Nanobody design against a Lactonifactor glyoxalase superfamily protein

The nanobody covered a loop-rich surface on a Glyoxalase/Bleomycin resistance protein/Dioxygenase superfamily protein from Lactonifactor. There, exposed backbone and acidic side chains lay beside a hydrophobic ridge of prolines and valine. All structures and binding effects were computed, and none was measured.

Target sequence: MTRELKGGHIGLMTNDMEGTLKWYTETLGFRKTGEFVAPDGAAICFIRNGEITYELIQPPVELPQEACSKVDHYCFESKDIEKDFEECKEKGCRFTTDGIMEAPFWEKGIRFFKIAGASGEELEFCQIL

Starting nanobody: QVQLVESGGRLVQTGGSLRLSCAASGDTFSSYSNGWFRQAPGKEREFVAAIRARSGKPYYADSVAGRFTISRDNAKNTVALQMNSLKPEDTAIYYCAAIELLEGLRWKLYWGQGTQVTVSS

In silico complex, binder last:
């Protein structure tokens, strides 16, 4: 990646979407910017304060609390997801998704892929269509 | 392996009510979360409702919130969907799902055969 990266969002798992939304809204002044349900039934809520965006994810199953207390992934905004994908492939990145994925979020959907960082952390590239 | 069998789908009038039932079999029913999904003609399958195994707390798609209620009976290994104030847009094949937590914070859905709900004007 030789171009400047732009932050997209920070992914955070929660077992309690309502309580998490209330806390971030009341404590840290976040505002809701979008709500969706993923094809597998996970509830998704985007919240923002200034330049910081969280993607809150309530899976359709309960997770261990430890999984909810850590960042799940960091997402970079992509203007050309196919170019970013091929550059990551050329550099030998370890993909944790099967190719470029899609989800019906926002007005026209999104395209994204994920890779493992140097310590195994999940990084995402996402293009909002 | 979990097996799911839906029942209760039929023709109802707009504004009517209907209760779907899903019988689950298998040794681990109490550890699975459950959901209802639906597929209208010419559309992709969409989420309707889920209820998580441990908390028992339900959540719903916006299109059905306030009208539908998911419930779970662990003693009978059943999941139900009470559907009130039905609209023609609710016409679909309704699928019961069991949802298993996997390693690595992943999950897998198991599907029933589906039951047809038709809402006439």
């Amino acid at each position: 990646m030789t171009r400047e990266l732009k932050g997209g969002h920070i992914g955070l798992m929660t077992n309690d979407m309502e309580g998490t939304l209330k806390w971030y809204t009341e404590t840290l002044g976040f505002r809701k910017t979008g709500e969706f349900v993923a094809p597998d039934g996970a509830a998704i809520c985007f919240i923002r304060n200034g330049e910081i965006t969280y993607e809150l994810i309530q899976p359709p199953v309960e997770l261990p609390q430890e999984a909810c207390s850590k960042v799940d992934h960091y997402c970079f905004e992509s203007k050309d997801i196919e170019k970013d994908f091929e550059e990551c492939k050329e550099k030998g990145c370890r993909f944790t998704t099967d190719g470029i994925m899609e989800a019906p979020f926002w007005e026209k959907g999104i395209r994204f892929f994920k890779i493992a960082g140097a310590s195994g952390e999940e990084l995402e590239f996402c293009q909002i269509l | 392996q979990v097996q799911l069998v839906e029942s209760g789908g039929r023709l109802v009038q707009t504004g009517g009510s209907l209760r779907l039932s899903c019988a689950a079999s298998g040794d681990t029913f109490s550890s699975y979360s459950n959901g209802w999904f639906r597929q209208a003609p010419g559309k992709e399958r969409e989420f309707v409702a889920a209820i998580r195994a441990r908390s028992g707390k339900p959540y719903y798609a916006d299109s059905v919130a306030g009208r539908f209620t998911i419930s779970r009976d662990n003693a009978k290994n059943t999941v139900a969907l009470q559907m009130n104030s039905l609209k023609p847009e609710d016409t679909a094949i309704y699928y019961c799902a069991a949802i298993e937590l996997l390693e690595g914070l992943r999950w897998k859905l198991y599907w029933g055969q589906g039951t047809q709900v038709t809402v006439s004007s």

Numbering is sequential along each chain, without an antibody scheme. Mutations are always in the binder, and the residues they contact are the target's. Each candidate was built on the running best and compared with it.

1. Lys57Arg and Tyr59Arg in CDR2 came with Leu105Asn in CDR3. Lys57 had formed salt bridges with target Asp16 and Glu18, Tyr59 had contacted Ala43 and the Gly41 backbone, and Leu105 had rested on Ala67. Predicted binding was essentially unchanged. Arg57 lost both bridges, while Arg59 kept the Gly41 hydrogen bond and Asn105 the Ala67 contact.

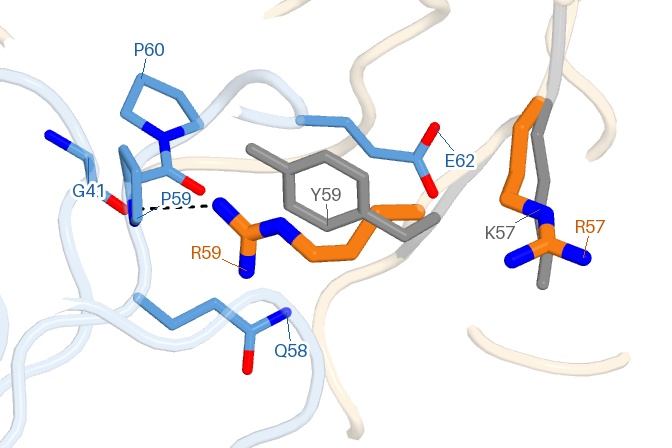
Tyr59Arg and Lys57Arg near target Gly41, Gln58 and Glu62, with the old binder laid onto the new pose (old side chains gray, new orange, target blue). Here and below, any dashes link polar atoms that lie close in one sampled model; a bond that most other predictions lack is treated as absent in the text.

2. Ser33Ile in CDR1 accompanied Tyr59Leu. Ser33 had touched target Val61 and hydrogen-bonded to the Pro60 backbone, and Tyr59 to that of Gly41. The candidate greatly underperformed in silico, with no reliable placement. Neither aliphatic side chain could donate a hydrogen bond, a possible cause.

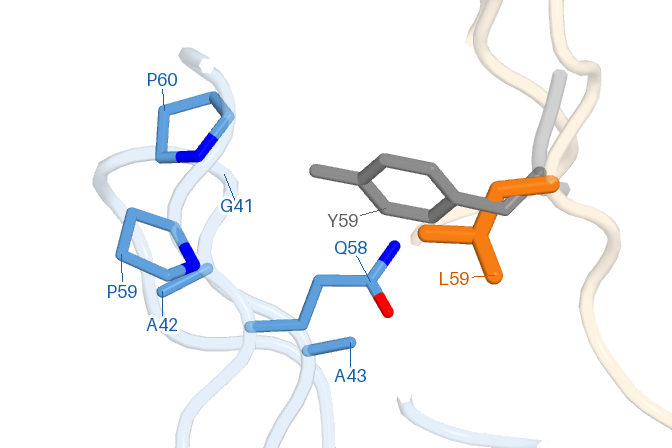
Tyr59Leu beside target Gly41, Ala43 and Gln58.

3. Ser33Arg was paired with Arg52Lys. Ser33 had adjoined target Pro60 and Val61, while Arg52 in CDR2 had bonded to the Asn15 backbone and lain along Gln58 and Pro60 to Glu62. The pair was predicted to impair binding severely, and the pose became uncertain. Arginine may have been too large for position 33.

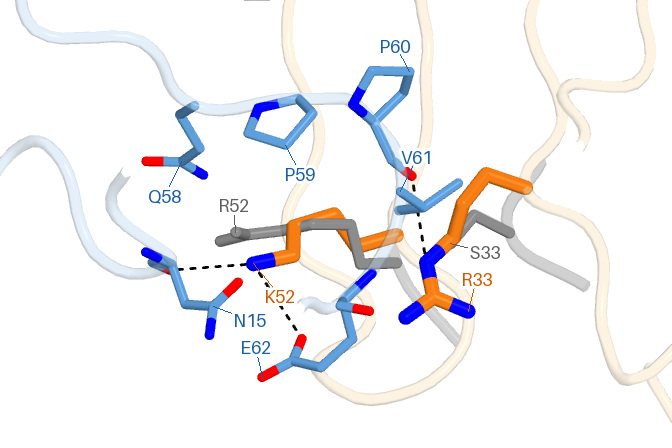
Arg52Lys and Ser33Arg near target Asn15 and Gln58 to Glu62.

4. Arg106Lys and Leu109His altered CDR3, where Arg106 had no stable partner and Leu109 only grazed target Asp40. This candidate outperformed the start in silico and became the running best. His109 packed against Asp40 and hydrogen-bonded to its backbone, which leucine's side chain could not do. That plausibly explained the gain, although Lys106, still unpartnered, was not tested separately.

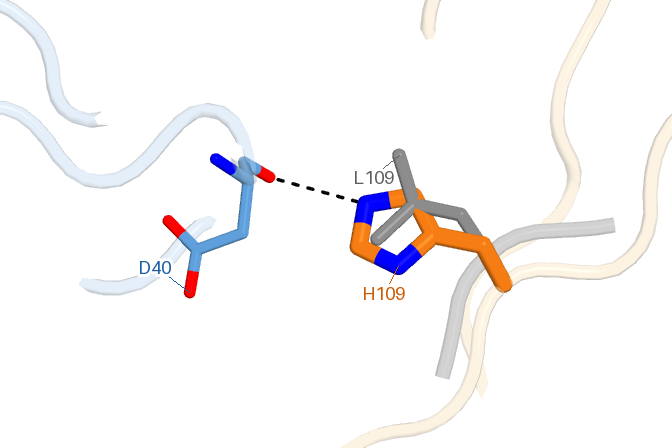
Leu109His beside target Asp40.

5. Asn34Phe, Arg52Tyr and Arg54Lys came together. Asn34 had made no lasting contact, Arg52 had spanned target Asn15 to Glu62, and Arg54 had held Glu62 by packing and a backbone bond. The mutations were predicted to improve binding, and all were carried forward. Tyr52 packed on Asn15, Val61 and Glu62 and hydrogen-bonded to Gln58 and the Pro59 backbone. Lys54 kept the backbone bond, Phe34 made no steady contact, and Ser33 switched its bond to the Glu62 backbone. Tyrosine's ring and hydroxyl probably suited this partly polar ridge, though its contribution was not isolated.

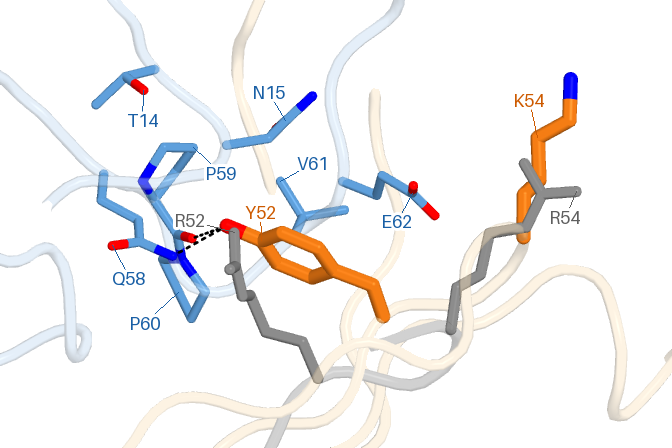
Arg52Tyr and Arg54Lys near target Asn15 and Gln58 to Glu62.

6. Thr28Gly, Lys57Ser and Leu105Asn replaced a CDR1 residue without steady contacts, a salt-bridge partner of target Asp16 and a contact with Ala67. The candidate matched the running best in silico and was set aside. Ser57 lost the bridge and Asn105 only brushed the target, suggesting that neither old contact was essential.

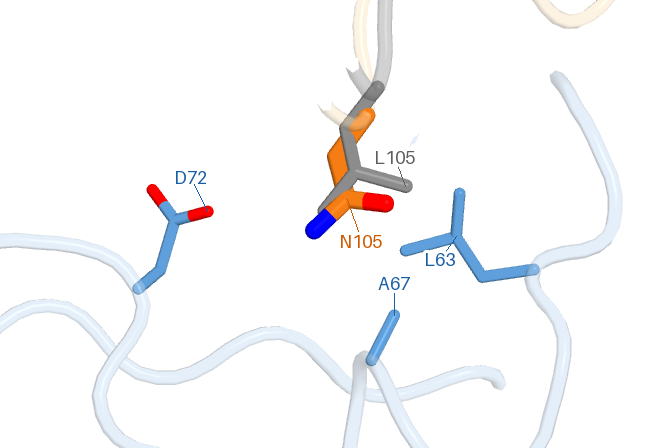
Leu105Asn near target Leu63, Ala67 and Asp72.

7. Ser33Lys and Lys57Thr changed residues that had contacted target Val61 and Glu62, and Asp16, respectively. Predicted binding fell sharply, and no dependable pose emerged. Since position 57 had tolerated serine, crowding at 33 seemed the likelier cause.

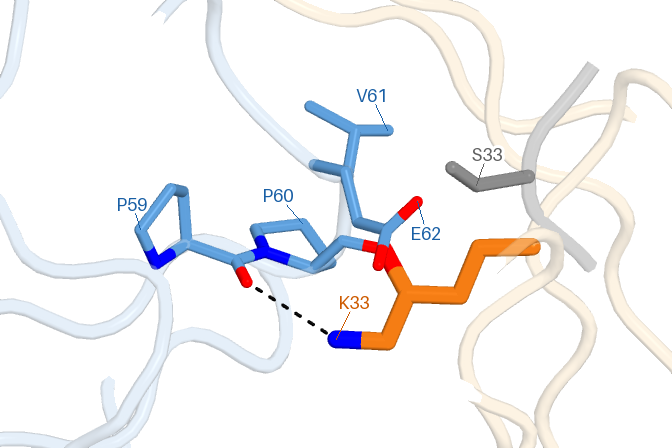
Ser33Lys against target Pro59 to Glu62.

8. Tyr52Arg came with Trp107Asp. Tyr52 had bonded to target Gln58 and Pro59; Trp107 in CDR3 had covered Met13, Asp40 and Pro59 to Val61 and hydrogen-bonded to Asp40. The candidate underperformed by a wide margin in silico. Arg52 found bonds to Asn15 and Val61, but Asp107 lost the packing and sat near Asp40, where charge repulsion probably added to the damage.

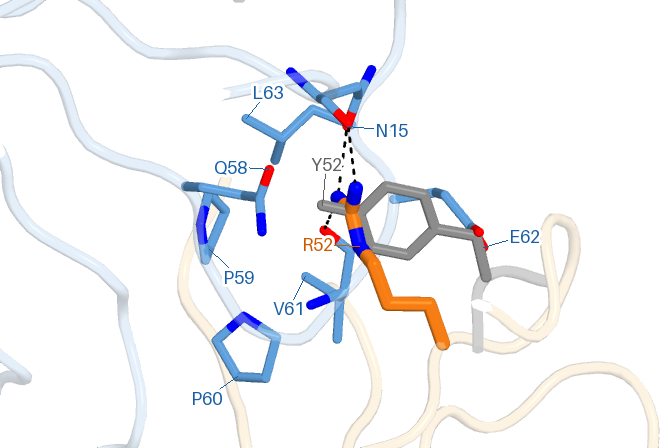
Tyr52Arg near target Asn15 and Gln58 to Leu63.

9. Ser33His, Lys54Glu and Ser55Thr replaced residues that all hydrogen-bonded to target Glu62. They were predicted to impair binding heavily and gave no trustworthy pose. Bulk at 33 or an acid facing Glu62 could have been responsible.

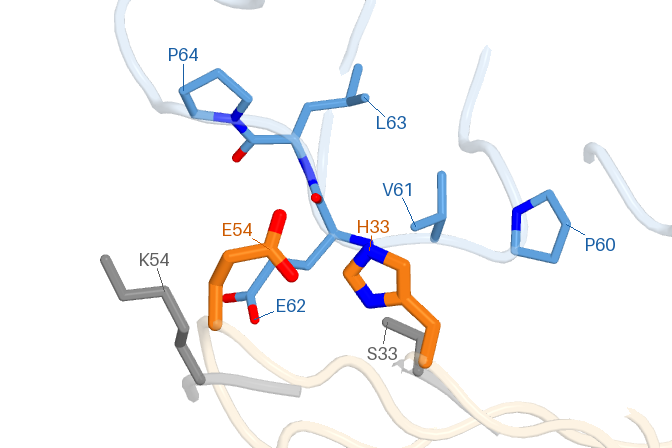
Ser33His and Lys54Glu near target Pro60 to Pro64, with the variant laid onto the earlier design's pose.

10. Tyr52His, Ile99Phe and Leu101Asn surrounded the ridge: all the old residues had touched target Val61, with CDR3's Ile99 also on Pro60 and Leu101 on Leu63. In silico, the candidate fell far below the running best. His52 lost the Gln58 bond, Asn101 left Leu63, and His52, Phe99 and Ser33 no longer packed on Val61. A poorer hydrophobic fit was the likely reason.

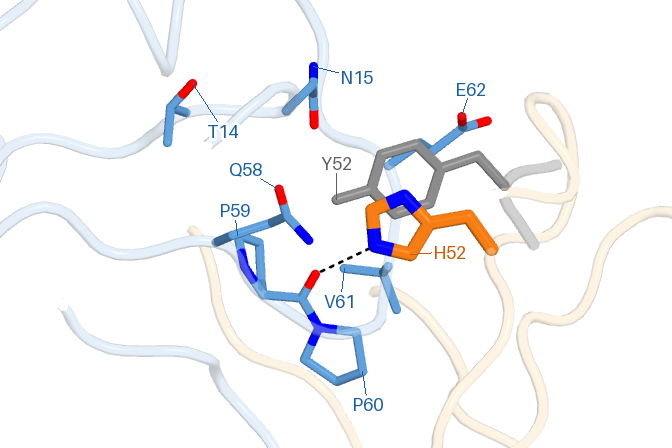
Tyr52His near target Asn15 and Gln58 to Glu62.

11. Tyr52Arg and Leu105Gly removed the ring bonded to target Gln58 and Pro59 and the side chain resting on Ala67. This candidate underperformed in silico. Arg52 bonded to Asn15 and Val61 and formed a salt bridge with Glu62, while Gly105 merely skimmed Leu63. The new bridge apparently did not offset the losses.

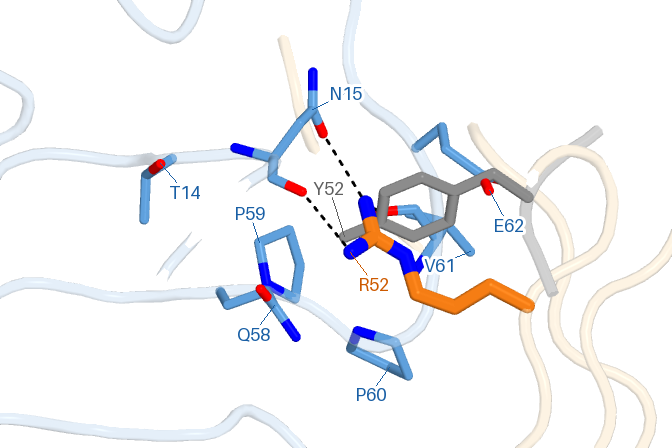
Tyr52Arg among target Asn15, Gln58 and Glu62.

12. Tyr59Arg was combined with Leu105Asn. Tyr59 had bonded to the target's Gly41 and Gln58 backbones and packed along Gln58 to Pro60; Leu105 had touched Ala67. The pair was predicted to improve binding and entered the running best. Arg59 kept the Gly41 bond and packed on Ala43 and Gln58, while Asn105 lay loosely near Met13, Ala67 and Asp72. The contacts did not clearly explain the gain, and the same mutations had made no difference alongside Lys57Arg in the starting design.

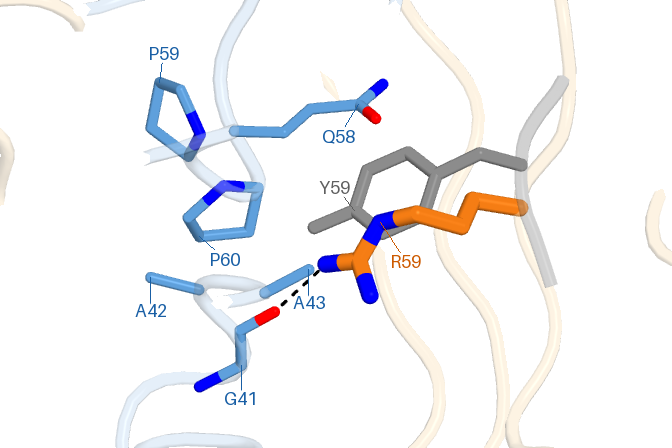
Tyr59Arg beside target Gly41, Ala43 and Gln58.

13. Ala50Leu in CDR2 joined Tyr52Arg and Trp107Phe. Ala50 had grazed target Pro60, Tyr52 had lined the ridge, and Trp107 had linked it to Met13 and Asp40. A large loss of binding was predicted. Leu50 packed on Pro60, but Arg52 lost the Gln58 and Pro59 bonds. Phe107 stayed on the ridge without reaching Met13 or Asp40, suggesting that tryptophan's size and ring NH mattered.

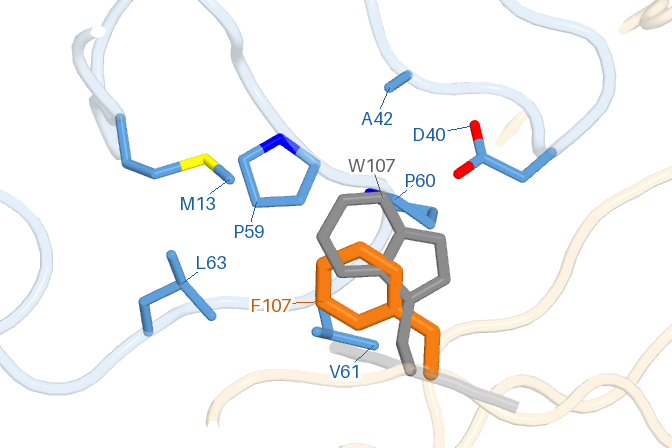
Trp107Phe near target Met13, Asp40 and Pro59 to Val61.

14. Arg59Pro and Asn105Leu replaced a hydrogen-bond donor to target Gly41 and a loose neighbor of Ala67. The candidate badly underperformed in silico. Binder Pro59 scarcely reached Gln58, and binder Ala53 and Ser55 lost backbone bonds to Glu62. Leu105 regained Ala67 as in earlier running bests, so proline was the stronger suspect, perhaps through distortion of the strand.

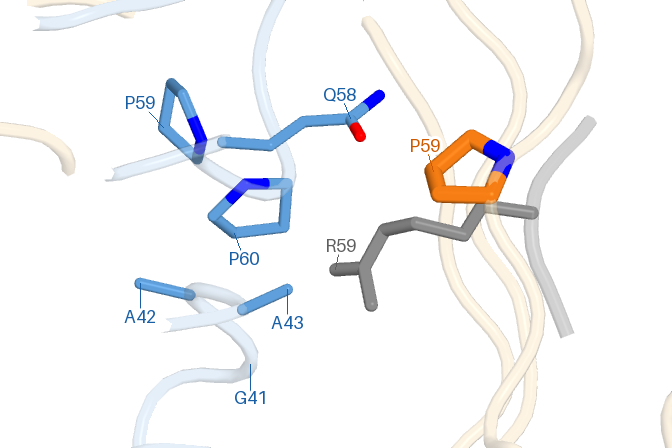
Arg59Pro near target Gly41, Ala43 and Gln58.

15. Asn105Pro and Lys106Arg changed residues lightly touching target Met13, Ala67 and Asp72, and Glu122, respectively. Predicted binding stayed about level, and the running best stood. Pro105 packed on Met13, Leu63 and Ala67 and Arg106 formed a salt bridge with Glu122, but Trp107 lost its packing on Asp40. The new contacts may have been worth little or been offset.

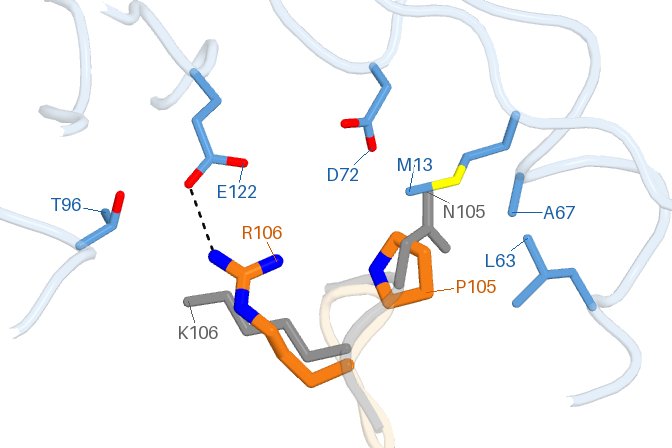
Asn105Pro and Lys106Arg near target Met13, Leu63, Ala67 and Glu122.

16. Tyr52Glu and His109Lys replaced the ring on the target's ridge and the ring on Asp40. They were predicted to impair binding drastically, leaving the pose unresolved. Losing both rings while placing an acid near Glu62 was a plausible cause.

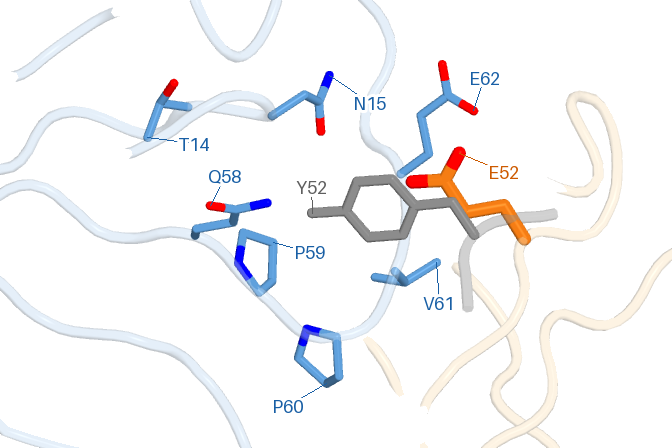
Tyr52Glu near target Asn15 and Gln58 to Glu62.

17. Lys54Arg, Arg59Tyr and Asn105Gly altered contacts with target Glu62, with Gly41, Ala43 and Gln58, and with the Ala67 area, respectively. The candidate underperformed the running best in silico. Tyr59 bonded to the Gly41, Gln58 and Pro59 backbones and Arg54 packed on Glu62, while Gly105 lost touch and binder Ala53 lost its Glu62 bond. These contacts left the decline unexplained.

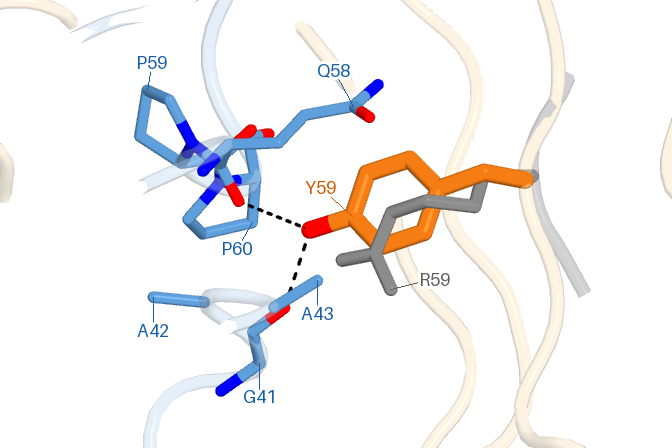
Arg59Tyr near target Gly41 and Gln58 to Pro60.

18. Tyr52Asp, Asn105Lys and Trp107Leu replaced the aromatic residues on the target's ridge and a loose contact near Asp72. Binding was predicted to be far weaker. Lys105 gained a salt bridge with Asp72, but Asp52 sat near the like-charged Glu62, and Leu107 covered only Pro60 and Val61. Repulsion and lost packing probably outweighed the bridge.

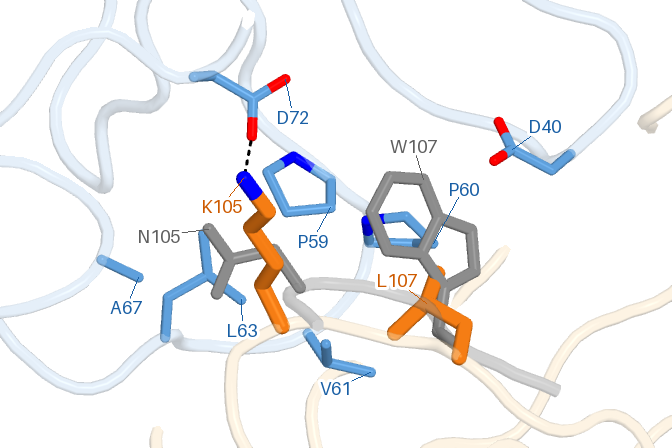
Trp107Leu and Asn105Lys near target Asp40, Pro60, Val61 and Asp72.

Candidate 12 was the overall best, carrying Asn34Phe, Arg52Tyr, Arg54Lys, Tyr59Arg, Leu105Asn, Arg106Lys and Leu109His. It far outperformed the start in silico, although its predicted interface was only moderately confident.

Final nanobody: QVQLVESGGRLVQTGGSLRLSCAASGDTFSSYSFGWFRQAPGKEREFVAAIYAKSGKPRYADSVAGRFTISRDNAKNTVALQMNSLKPEDTAIYYCAAIELLEGNKWKHYWGQGTQVTVSS

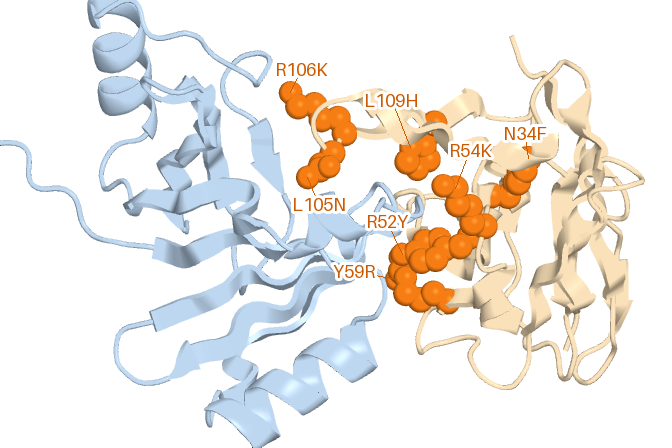
The final complex, with the target pale blue, the binder pale orange and side chains differing from the start as orange spheres.

The predictions favored covering the target's Pro59 to Val61 ridge with hydrogen-bonding aromatics, Tyr52 and Trp107, supported by aliphatic Ile99 and Leu101. They favored small, polar Ser33 and the backbone bonds from binder residues 53 to 55 to target Glu62. At the target's Asp40 and Gly41 loop, they favored hydrogen-bond donors, His109 and Arg59, beside framework Phe37 and Phe47. Binder positions 57, 105 and 106 appeared more tolerant, and extra salt bridges brought no evident benefit. Because mutations always came in groups, these assignments remained inferences. The predictions argued against bulk at 33, proline at 59, smaller residues at 107, and acids facing target Asp40 or Glu62.